How do you grip a protein surface where greasy side chains sit among charges, small hydroxyl groups and exposed backbone? A binder must cover the nonpolar parts while offering partners to any polar groups it takes out of water. That is the problem posed by our target, the actin-binding protein cofilin.

Here is the target sequence: MSLSGVKVAPECLEAFQELKLGKSVRYVVFKMNDTKTEIVVEKKNTDKDYDTFLGELPEKDCRYAIYDFEYNLGEGVRNKICFITWAPDVAPIKSKMVYASSKDTIRRALTGVGSDIQATDFSEVSYESVLEKVTRK

Here is the starting minibinder, 66 residues long: QEEYFTRYEYRQFRRYLRRIMRRNKRLRRPLRYLYIMFRRNIRRNGRISRSTFRFFRRLAKRILRQ

Structure prediction before any mutation:
Amino acid sequence: MSLSGVKVAPECLEAFQELKLGKSVRYVVFKMNDTKTEIVVEKKNTDKDYDTFLGELPEKDCRYAIYDFEYNLGEGVRNKICFITWAPDVAPIKSKMVYASSKDTIRRALTGVGSDIQATDFSEVSYESVLEKVTRK
Amino acid sequence: QEEYFTRYEYRQFRRYLRRIMRRNKRLRRPLRYLYIMFRRNIRRNGRISRSTFRFFRRLAKRILRQ
Repeated sequence: MSLSGVKVAPECLEAFQELKLGKSVRYVVFKMNDTKTEIVVEKKNTDKDYDTFLGELPEKDCRYAIYDFEYNLGEGVRNKICFITWAPDVAPIKSKMVYASSKDTIRRALTGVGSDIQATDFSEVSYESVLEKVTRK
Repeated sequence: QEEYFTRYEYRQFRRYLRRIMRRNKRLRRPLRYLYIMFRRNIRRNGRISRSTFRFFRRLAKRILRQ
């Protein structure tokens, strides 16, 4: 799968499949394990309140996430799976670099995501910011 | 749809980092680390996506602003 030293834990793919199949899972938050050798599931949640998801993102540390983003532009409810890279400016530079270097590995493992969002602060993952990116082309 | 980084863009980014490191002794350690991680990503995956390249570019710019 990956030729790098960072591996994607099987639980990540399992959680992604649950979300992709449209059941109850709304979002999954991923993090590096303590040794930075494997990407693991930190949190899986069914809560539809977008602010609950924003509350999962640590102020001073990096995460990846997938969110089954639900929106309605007047033609009915639509969903788009978003891949989110959370790398706040104040996070340790070494952590940000590990997440940058591992991004393609996890992205390739999670086939079928519709939008790729990279955020350094909450304004870049606000509902409005994600909506703009999801509805753009 | 994922687009990949061109050889030209790679050379431009490498040249940019080397120029900064030559002129800025304080920034050499963090930028050298960034460059090593960037190259390691390409070695590992054979190529680098544009979204991951943008991630590395934002990191480089953040280092410059410190």

Every structure and binding outcome here is a computational prediction, and none comes from an assay. Each design adds mutations to the best binder so far, the incumbent. The starting sequence holds that role first, although it cannot be placed on cofilin with confidence.

What is your best estimate: do E2Y, Y33K, N41E and F56D together strengthen, weaken or preserve binding? They weaken it, by this prediction. Neither design has a reliable pose, so contacts cannot tell us why, and we keep the starting sequence.

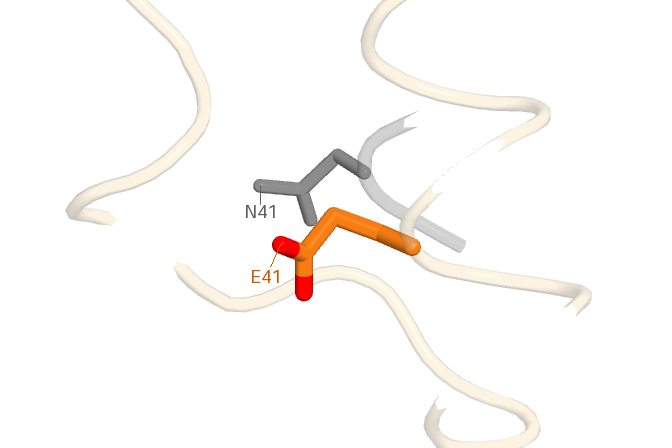
N41E is shown with the old binder laid onto the new pose and no target residue near enough to draw; close-ups use gray for old side chains, orange for new and blue for the target. These views use one predicted model apiece and draw its polar contacts as dashes; the description keeps to bonds found in a majority of the models.

Would trading the incumbent for the M37Q, F55M and R62E design improve our binder? Yes, a predicted improvement, and it becomes the incumbent. A definite pose now emerges. On the binder's second helix, Q37 hydrogen bonds to target S101. On its third, M55 nestles against target T85, A100 and Q118, while E62 rests on target I93 and forms a salt bridge with target K96. An amide meets a hydroxyl, a flexible nonpolar chain replaces a rigid ring, and an acid meets a lysine. Each plausibly helps, but we cannot divide the credit.

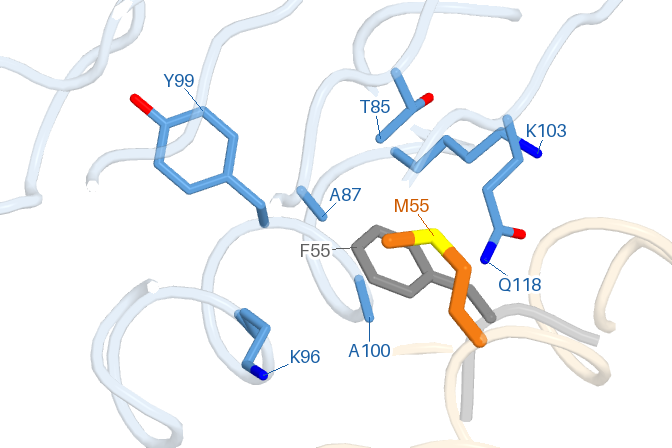
F55M is shown among target T85, A100, K103 and Q118.

Do Q37W, T52Q and M55F make this a better or a worse binder? A far worse one, as modelled. The pose becomes uncertain, taking with it the hydrogen bonds from Q37 to target S101 and from T52 to target D104, along with M55's packing. All three replacements are larger, so crowding is a reasonable guess.

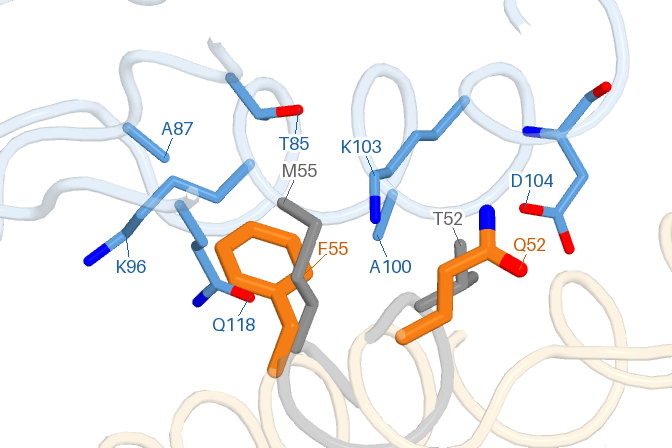
M55F and T52Q are laid onto the earlier pose beside target T85, A100, D104 and Q118.

Does P30N alone strengthen, weaken or preserve binding? It strengthens predicted binding, and we carry it forward. P30, in the binder's second helix, only grazes target M97, whereas N30 packs against it. Proline lacks a backbone NH and constrains a helix, so replacing it may let this one settle. The gain comes even though Q37 trades its hydrogen bond to target S101 for packing and binder L59 leaves target I93.

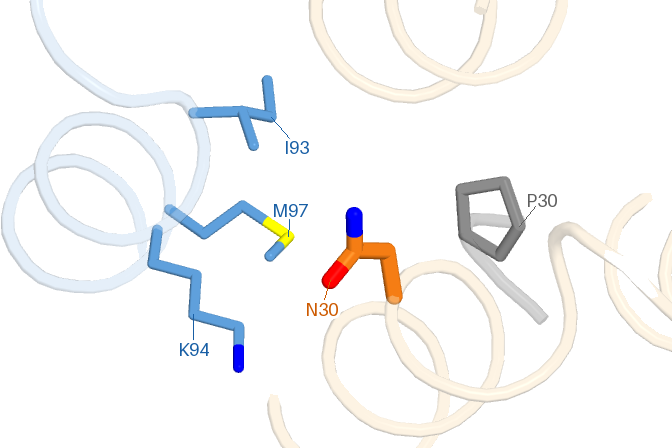
P30N is shown near target I93, K94 and M97.

Would adopting R40S and I48H improve on the incumbent? No, a computed setback. R40 lies against target S4, but the short serine finds no lasting partner. Binder position 48, in a loop, merely brushes target D104 either way. Elsewhere Q37 regains its hydrogen bond, while N30 leaves target M97 and binder N41 loses its bond to the backbone of target S101. Lost reach at position 40 may contribute.

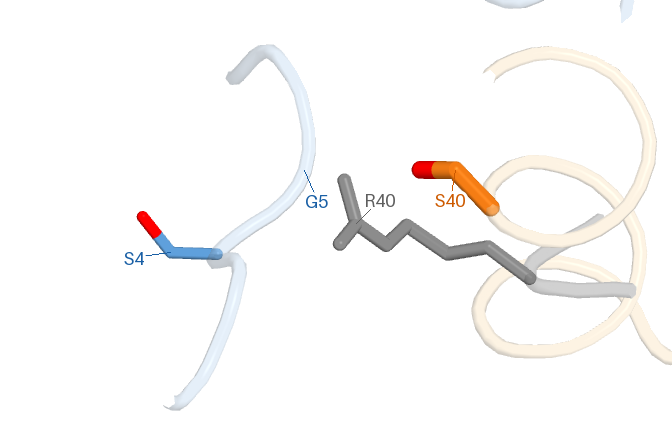
R40S is shown beside target S4 and G5.

How would you judge R44Q, T52E and R58L: a better binder or a worse one? Far worse by prediction, with no dependable pose. The two arginines make only glancing contact, but T52 both packs against and hydrogen bonds to target D104. A glutamate there would put acid beside acid, making T52E the natural suspect, though it is not tested alone.

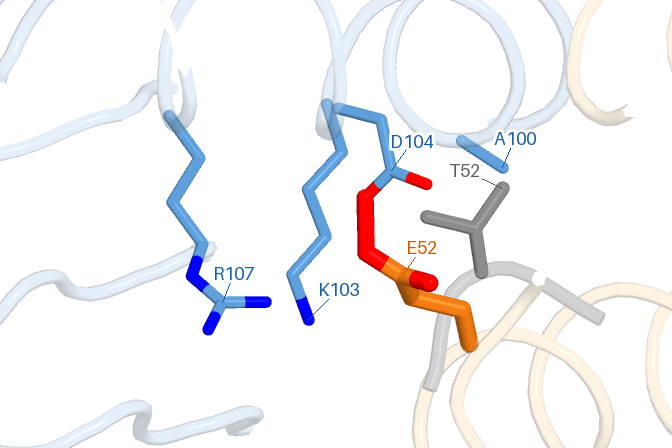
T52E is shown with target K103, D104 and R107.

Would you expect S51A with E62D to strengthen, weaken or preserve binding? The pair weakens it greatly, by this estimate, and leaves the binder's placement unresolved. S51 hydrogen bonds to target K103 and has a backbone hydrogen bond with target Q118, and alanine removes its hydroxyl. Aspartate keeps E62's charge but is one carbon shorter, perhaps too short for target K96. Even modest substitutions can disturb polar geometry.

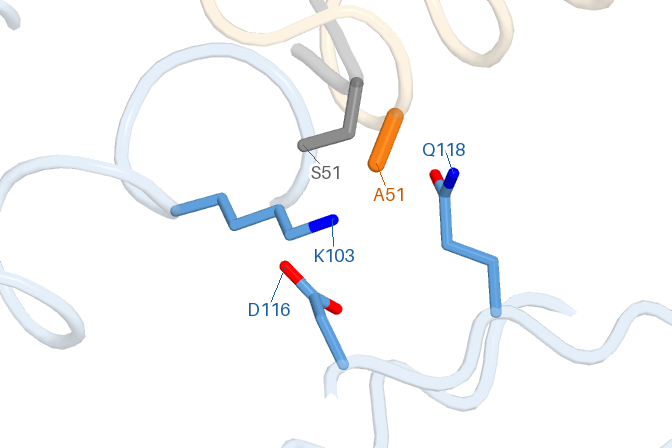
S51A is shown with target K103, D116 and Q118.

Would a switch to R44Y, T52L and M55D be an improvement? No, a large predicted setback, with no trustworthy pose. R44 has little contact to lose, but leucine cannot reproduce T52's hydrogen bond to target D104. Aspartate would also bring a charge to where M55 fits against target T85, A100 and Q118, and stripping water from a charge is costly. Either change could account for the result.

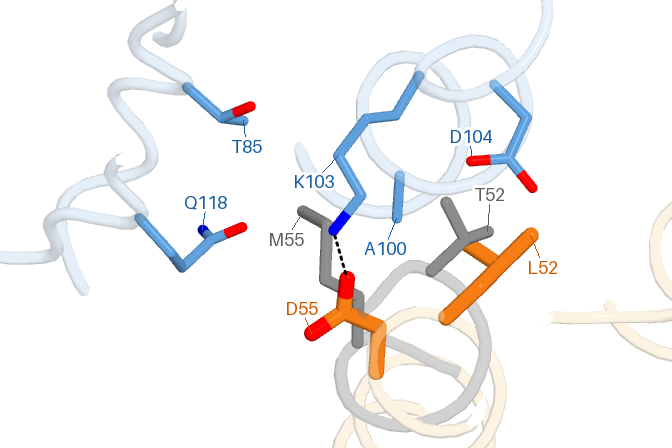
M55D and T52L are shown among target T85, A100, D104 and Q118.

Is the binder better or worse with E9Q, N30D, Q37M and E62R? Much worse, the calculation says, although it keeps a pose. R62 reaches the backbone of target D89, but it puts a positive charge beside target K96, where E62 has a salt bridge. That reversal is the likeliest cause. D30 also loosens the contact with target M97, while binder position 9 stays off the interface. Added packing, including M37 against target V98, evidently does not compensate.

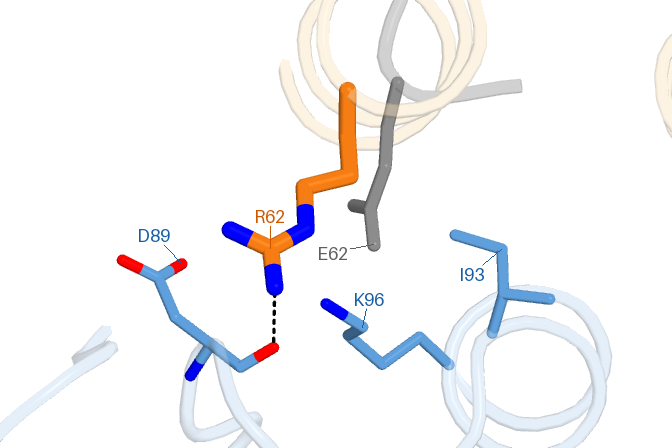
E62R is shown with target D89, I93 and K96.

What is your estimate for S49Y: is binding strengthened, weakened or preserved? Roughly preserved, by this prediction, so the incumbent keeps S49. This loop position retains its backbone hydrogen bond with target D104, while serine's other bond to that residue gives way to ring packing against target D104 and R107. Nearby, binder R47 gains a backbone hydrogen bond with target R108 as binder N45 loses a bond to it. The gains and losses appear to cancel.

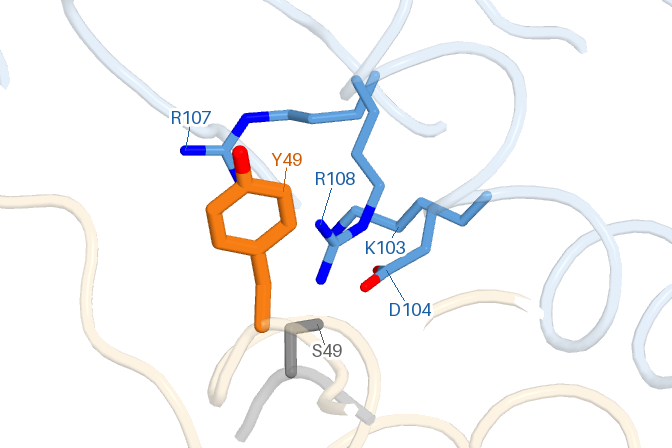
S49Y is shown beside target D104, R107 and R108.

Would replacing the incumbent with the N41A and I48V design move us ahead? Yes, a modelled improvement, and both mutations stay. N41 hydrogen bonds to the backbone of target S101, whereas A41 simply packs against that residue. V48, like isoleucine, hardly meets target D104. Binder Y33 gains contact with target K94 and V98, and Q37 with target M97, although N30 and R40 each lose a contact. Perhaps a small, helix-favoring alanine seats the second helix well enough to outweigh a hydrogen bond.

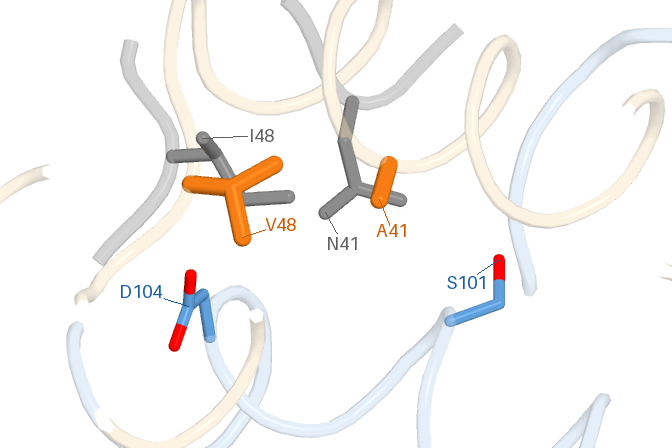
N41A and I48V are shown with target S101 and D104.

Do N45D, T52I, L59F and I63T give us a better or a worse binder? A far worse one in the prediction, which no longer settles on a pose. All four original residues work at the interface. N45 hydrogen bonds with target T105 and R108, and T52 with target D104, while L59 and I63 between them cover target I93, K96 and M97. Polar pairing and nonpolar fit change together, so we cannot single out a cause.

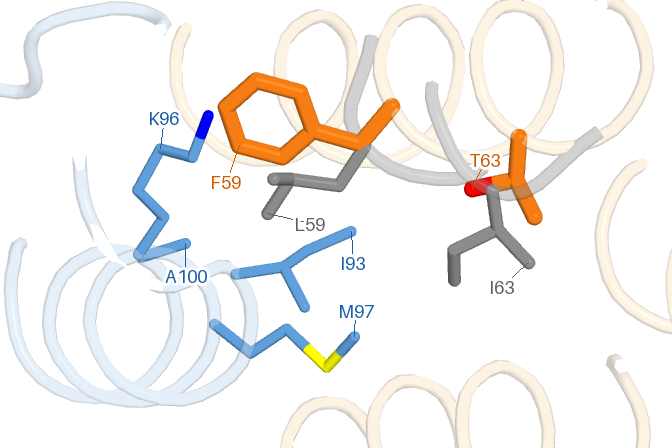
L59F and I63T are laid onto the earlier pose near target I93, K96 and M97.

Do R40P, S51L, F56P and R58K strengthen, weaken or preserve binding? They sharply weaken computed binding, and no convincing pose remains. R40 contacts target L3, and F56 covers target A100 and S101. Prolines at these positions probably distort both contacting helices. S51L also removes the hydroxyl that can bond to target K103, while R58K alters only a marginal contact.

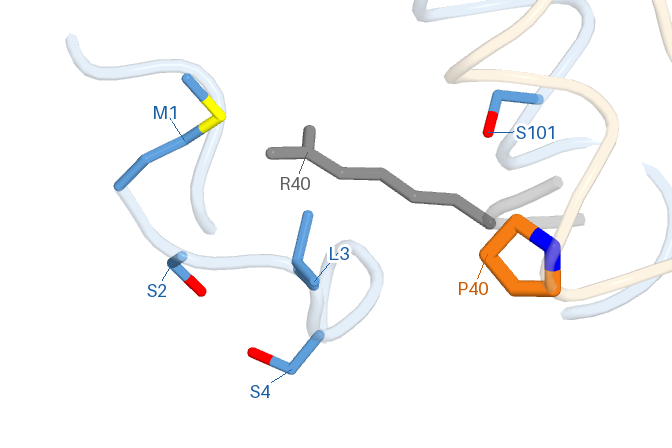
R40P is laid onto the earlier pose near target L3, S4 and S101.

Would we gain by taking E2L, L34F and Q37I? No, a major setback is predicted. L2 removes an acid near target D116, and F34 keeps leucine's contact with target M97, so neither looks harmful. I37, however, packs against target L3 and S101 without glutamine's hydrogen bond or its contacts with target M97 and V98. Binder Y33 and N45 lose contacts too. A branched, nonpolar residue at 37 may unseat the second helix.

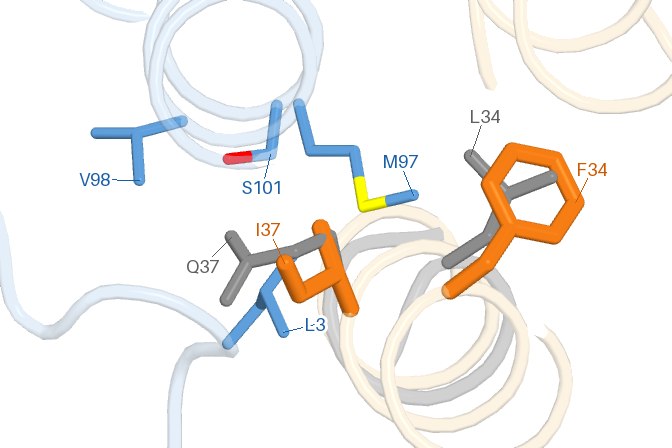
Q37I and L34F are shown with target L3, M97, V98 and S101.

Would you call the L34M, R40F and A41Y design a better or a worse binder? Far worse, as computed, and its position on cofilin is uncertain. In the incumbent, L34 touches target M97, R40 touches target L3, and A41 sits against target S101. A tyrosine may simply not fit where alanine's methyl group does, though the other mutations could share the blame.

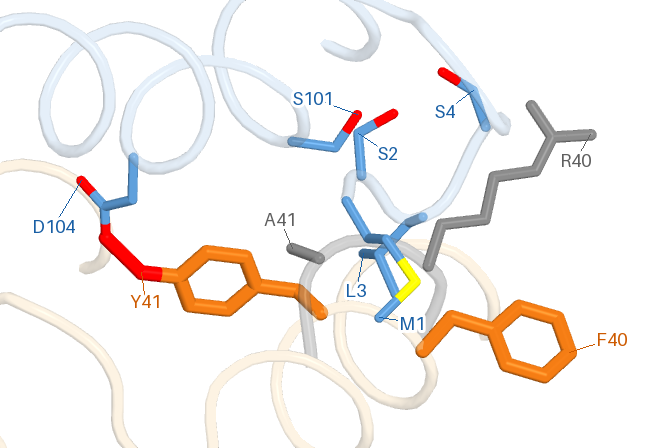
R40F and A41Y are shown near target L3, S4, S101 and D104.

By your estimate, do R29E, Y33F and R47G strengthen, weaken or preserve binding? They strengthen it, by this prediction, giving a new incumbent. R29 has no stable partner, but E29 forms a salt bridge with target K94. F33 keeps tyrosine's packing against target K94, M97 and V98, suggesting the hydroxyl is dispensable. Binder position 47 still only skims target D104, and N30 returns to target M97. The new charge pair is the most visible explanation, though it is not isolated.

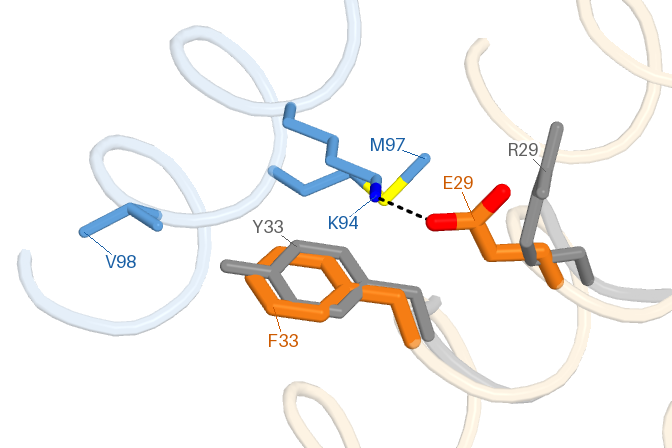
Y33F and R29E are shown with target K94, M97 and V98.

Would exchanging the incumbent for the F5I, R32M, R40Q and R44Q design improve it? Yes, an improvement is predicted, and we keep all four. Binder positions 5 and 32 make no persistent contact before or after. R40 by now only grazes target M1 and S2, whereas Q40 packs against target G5. R44 has come to hydrogen bond with the backbone of target S4 and V6 and to pack against target G5 and T105. Q44 keeps all but the S4 bond and adds one to target T105. Elsewhere, N45 gains packing against target T105 and N30 leaves target M97. Shorter, neutral amides seem to suit this uncharged patch.

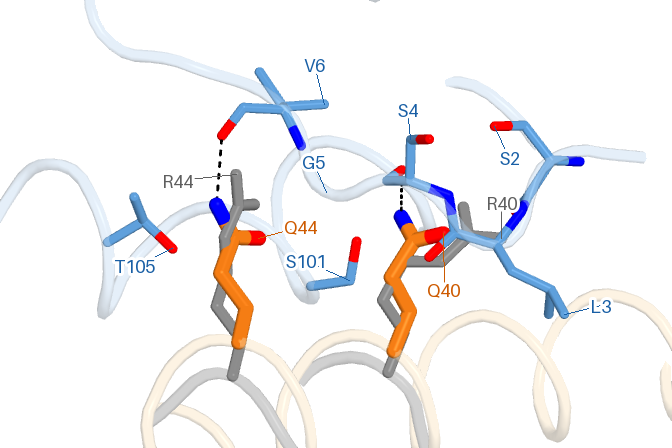
R44Q and R40Q are shown beside target S4, G5, V6 and T105.

That design is the best overall, predicted to bind far better than the start and with a confidently modelled interface: QEEYITRYEYRQFRRYLRRIMRRNKRLRENLMFLYIQFRQAIRQNGGVSRSTFRMFRRLAKEILRQ

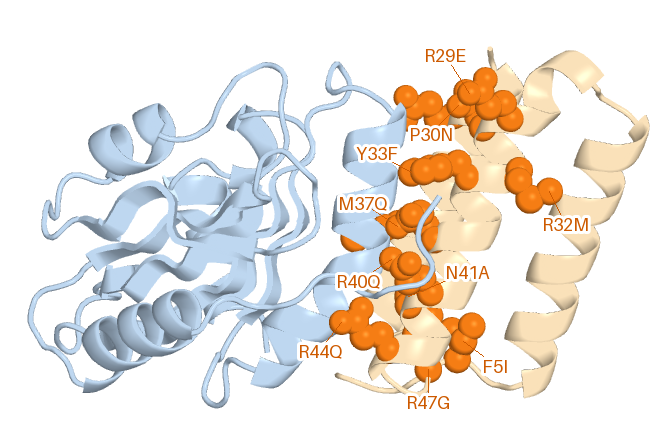
The whole final complex is shown with cofilin pale blue, the binder pale orange and side chains that differ from the start as orange spheres.

So what does cofilin want from a binder? The predictions favor two helices that lay nonpolar side chains along the target surface from I93 to S101. Binder F33, L34, F56, L59 and I63 supply that cover, with a small alanine at 41 against target S101 and a flexible methionine at 55 against target T85, A100 and Q118. They also favor glutamates at binder positions 29 and 62, facing target K94 and K96.

The polar contacts are best served, in these models, by neutral hydrogen bonders: Q37 for target S101, N45 for target T105 and R108, and the small hydroxyl residues S51 and T52 for target K103 and D104. Glutamines at 40 and 44 meet the target's N-terminal loop, and binder position 49 accepts serine or tyrosine.

The predictions argue against prolines in the contacting helices, bulk at 41, nonpolar replacements at 37, a ring or an acid at 55, lost hydroxyls at 51 and 52, and a shortened or positive side chain at 62. Most of these preferences come from mutations made in groups, so they remain inferences about the individual positions.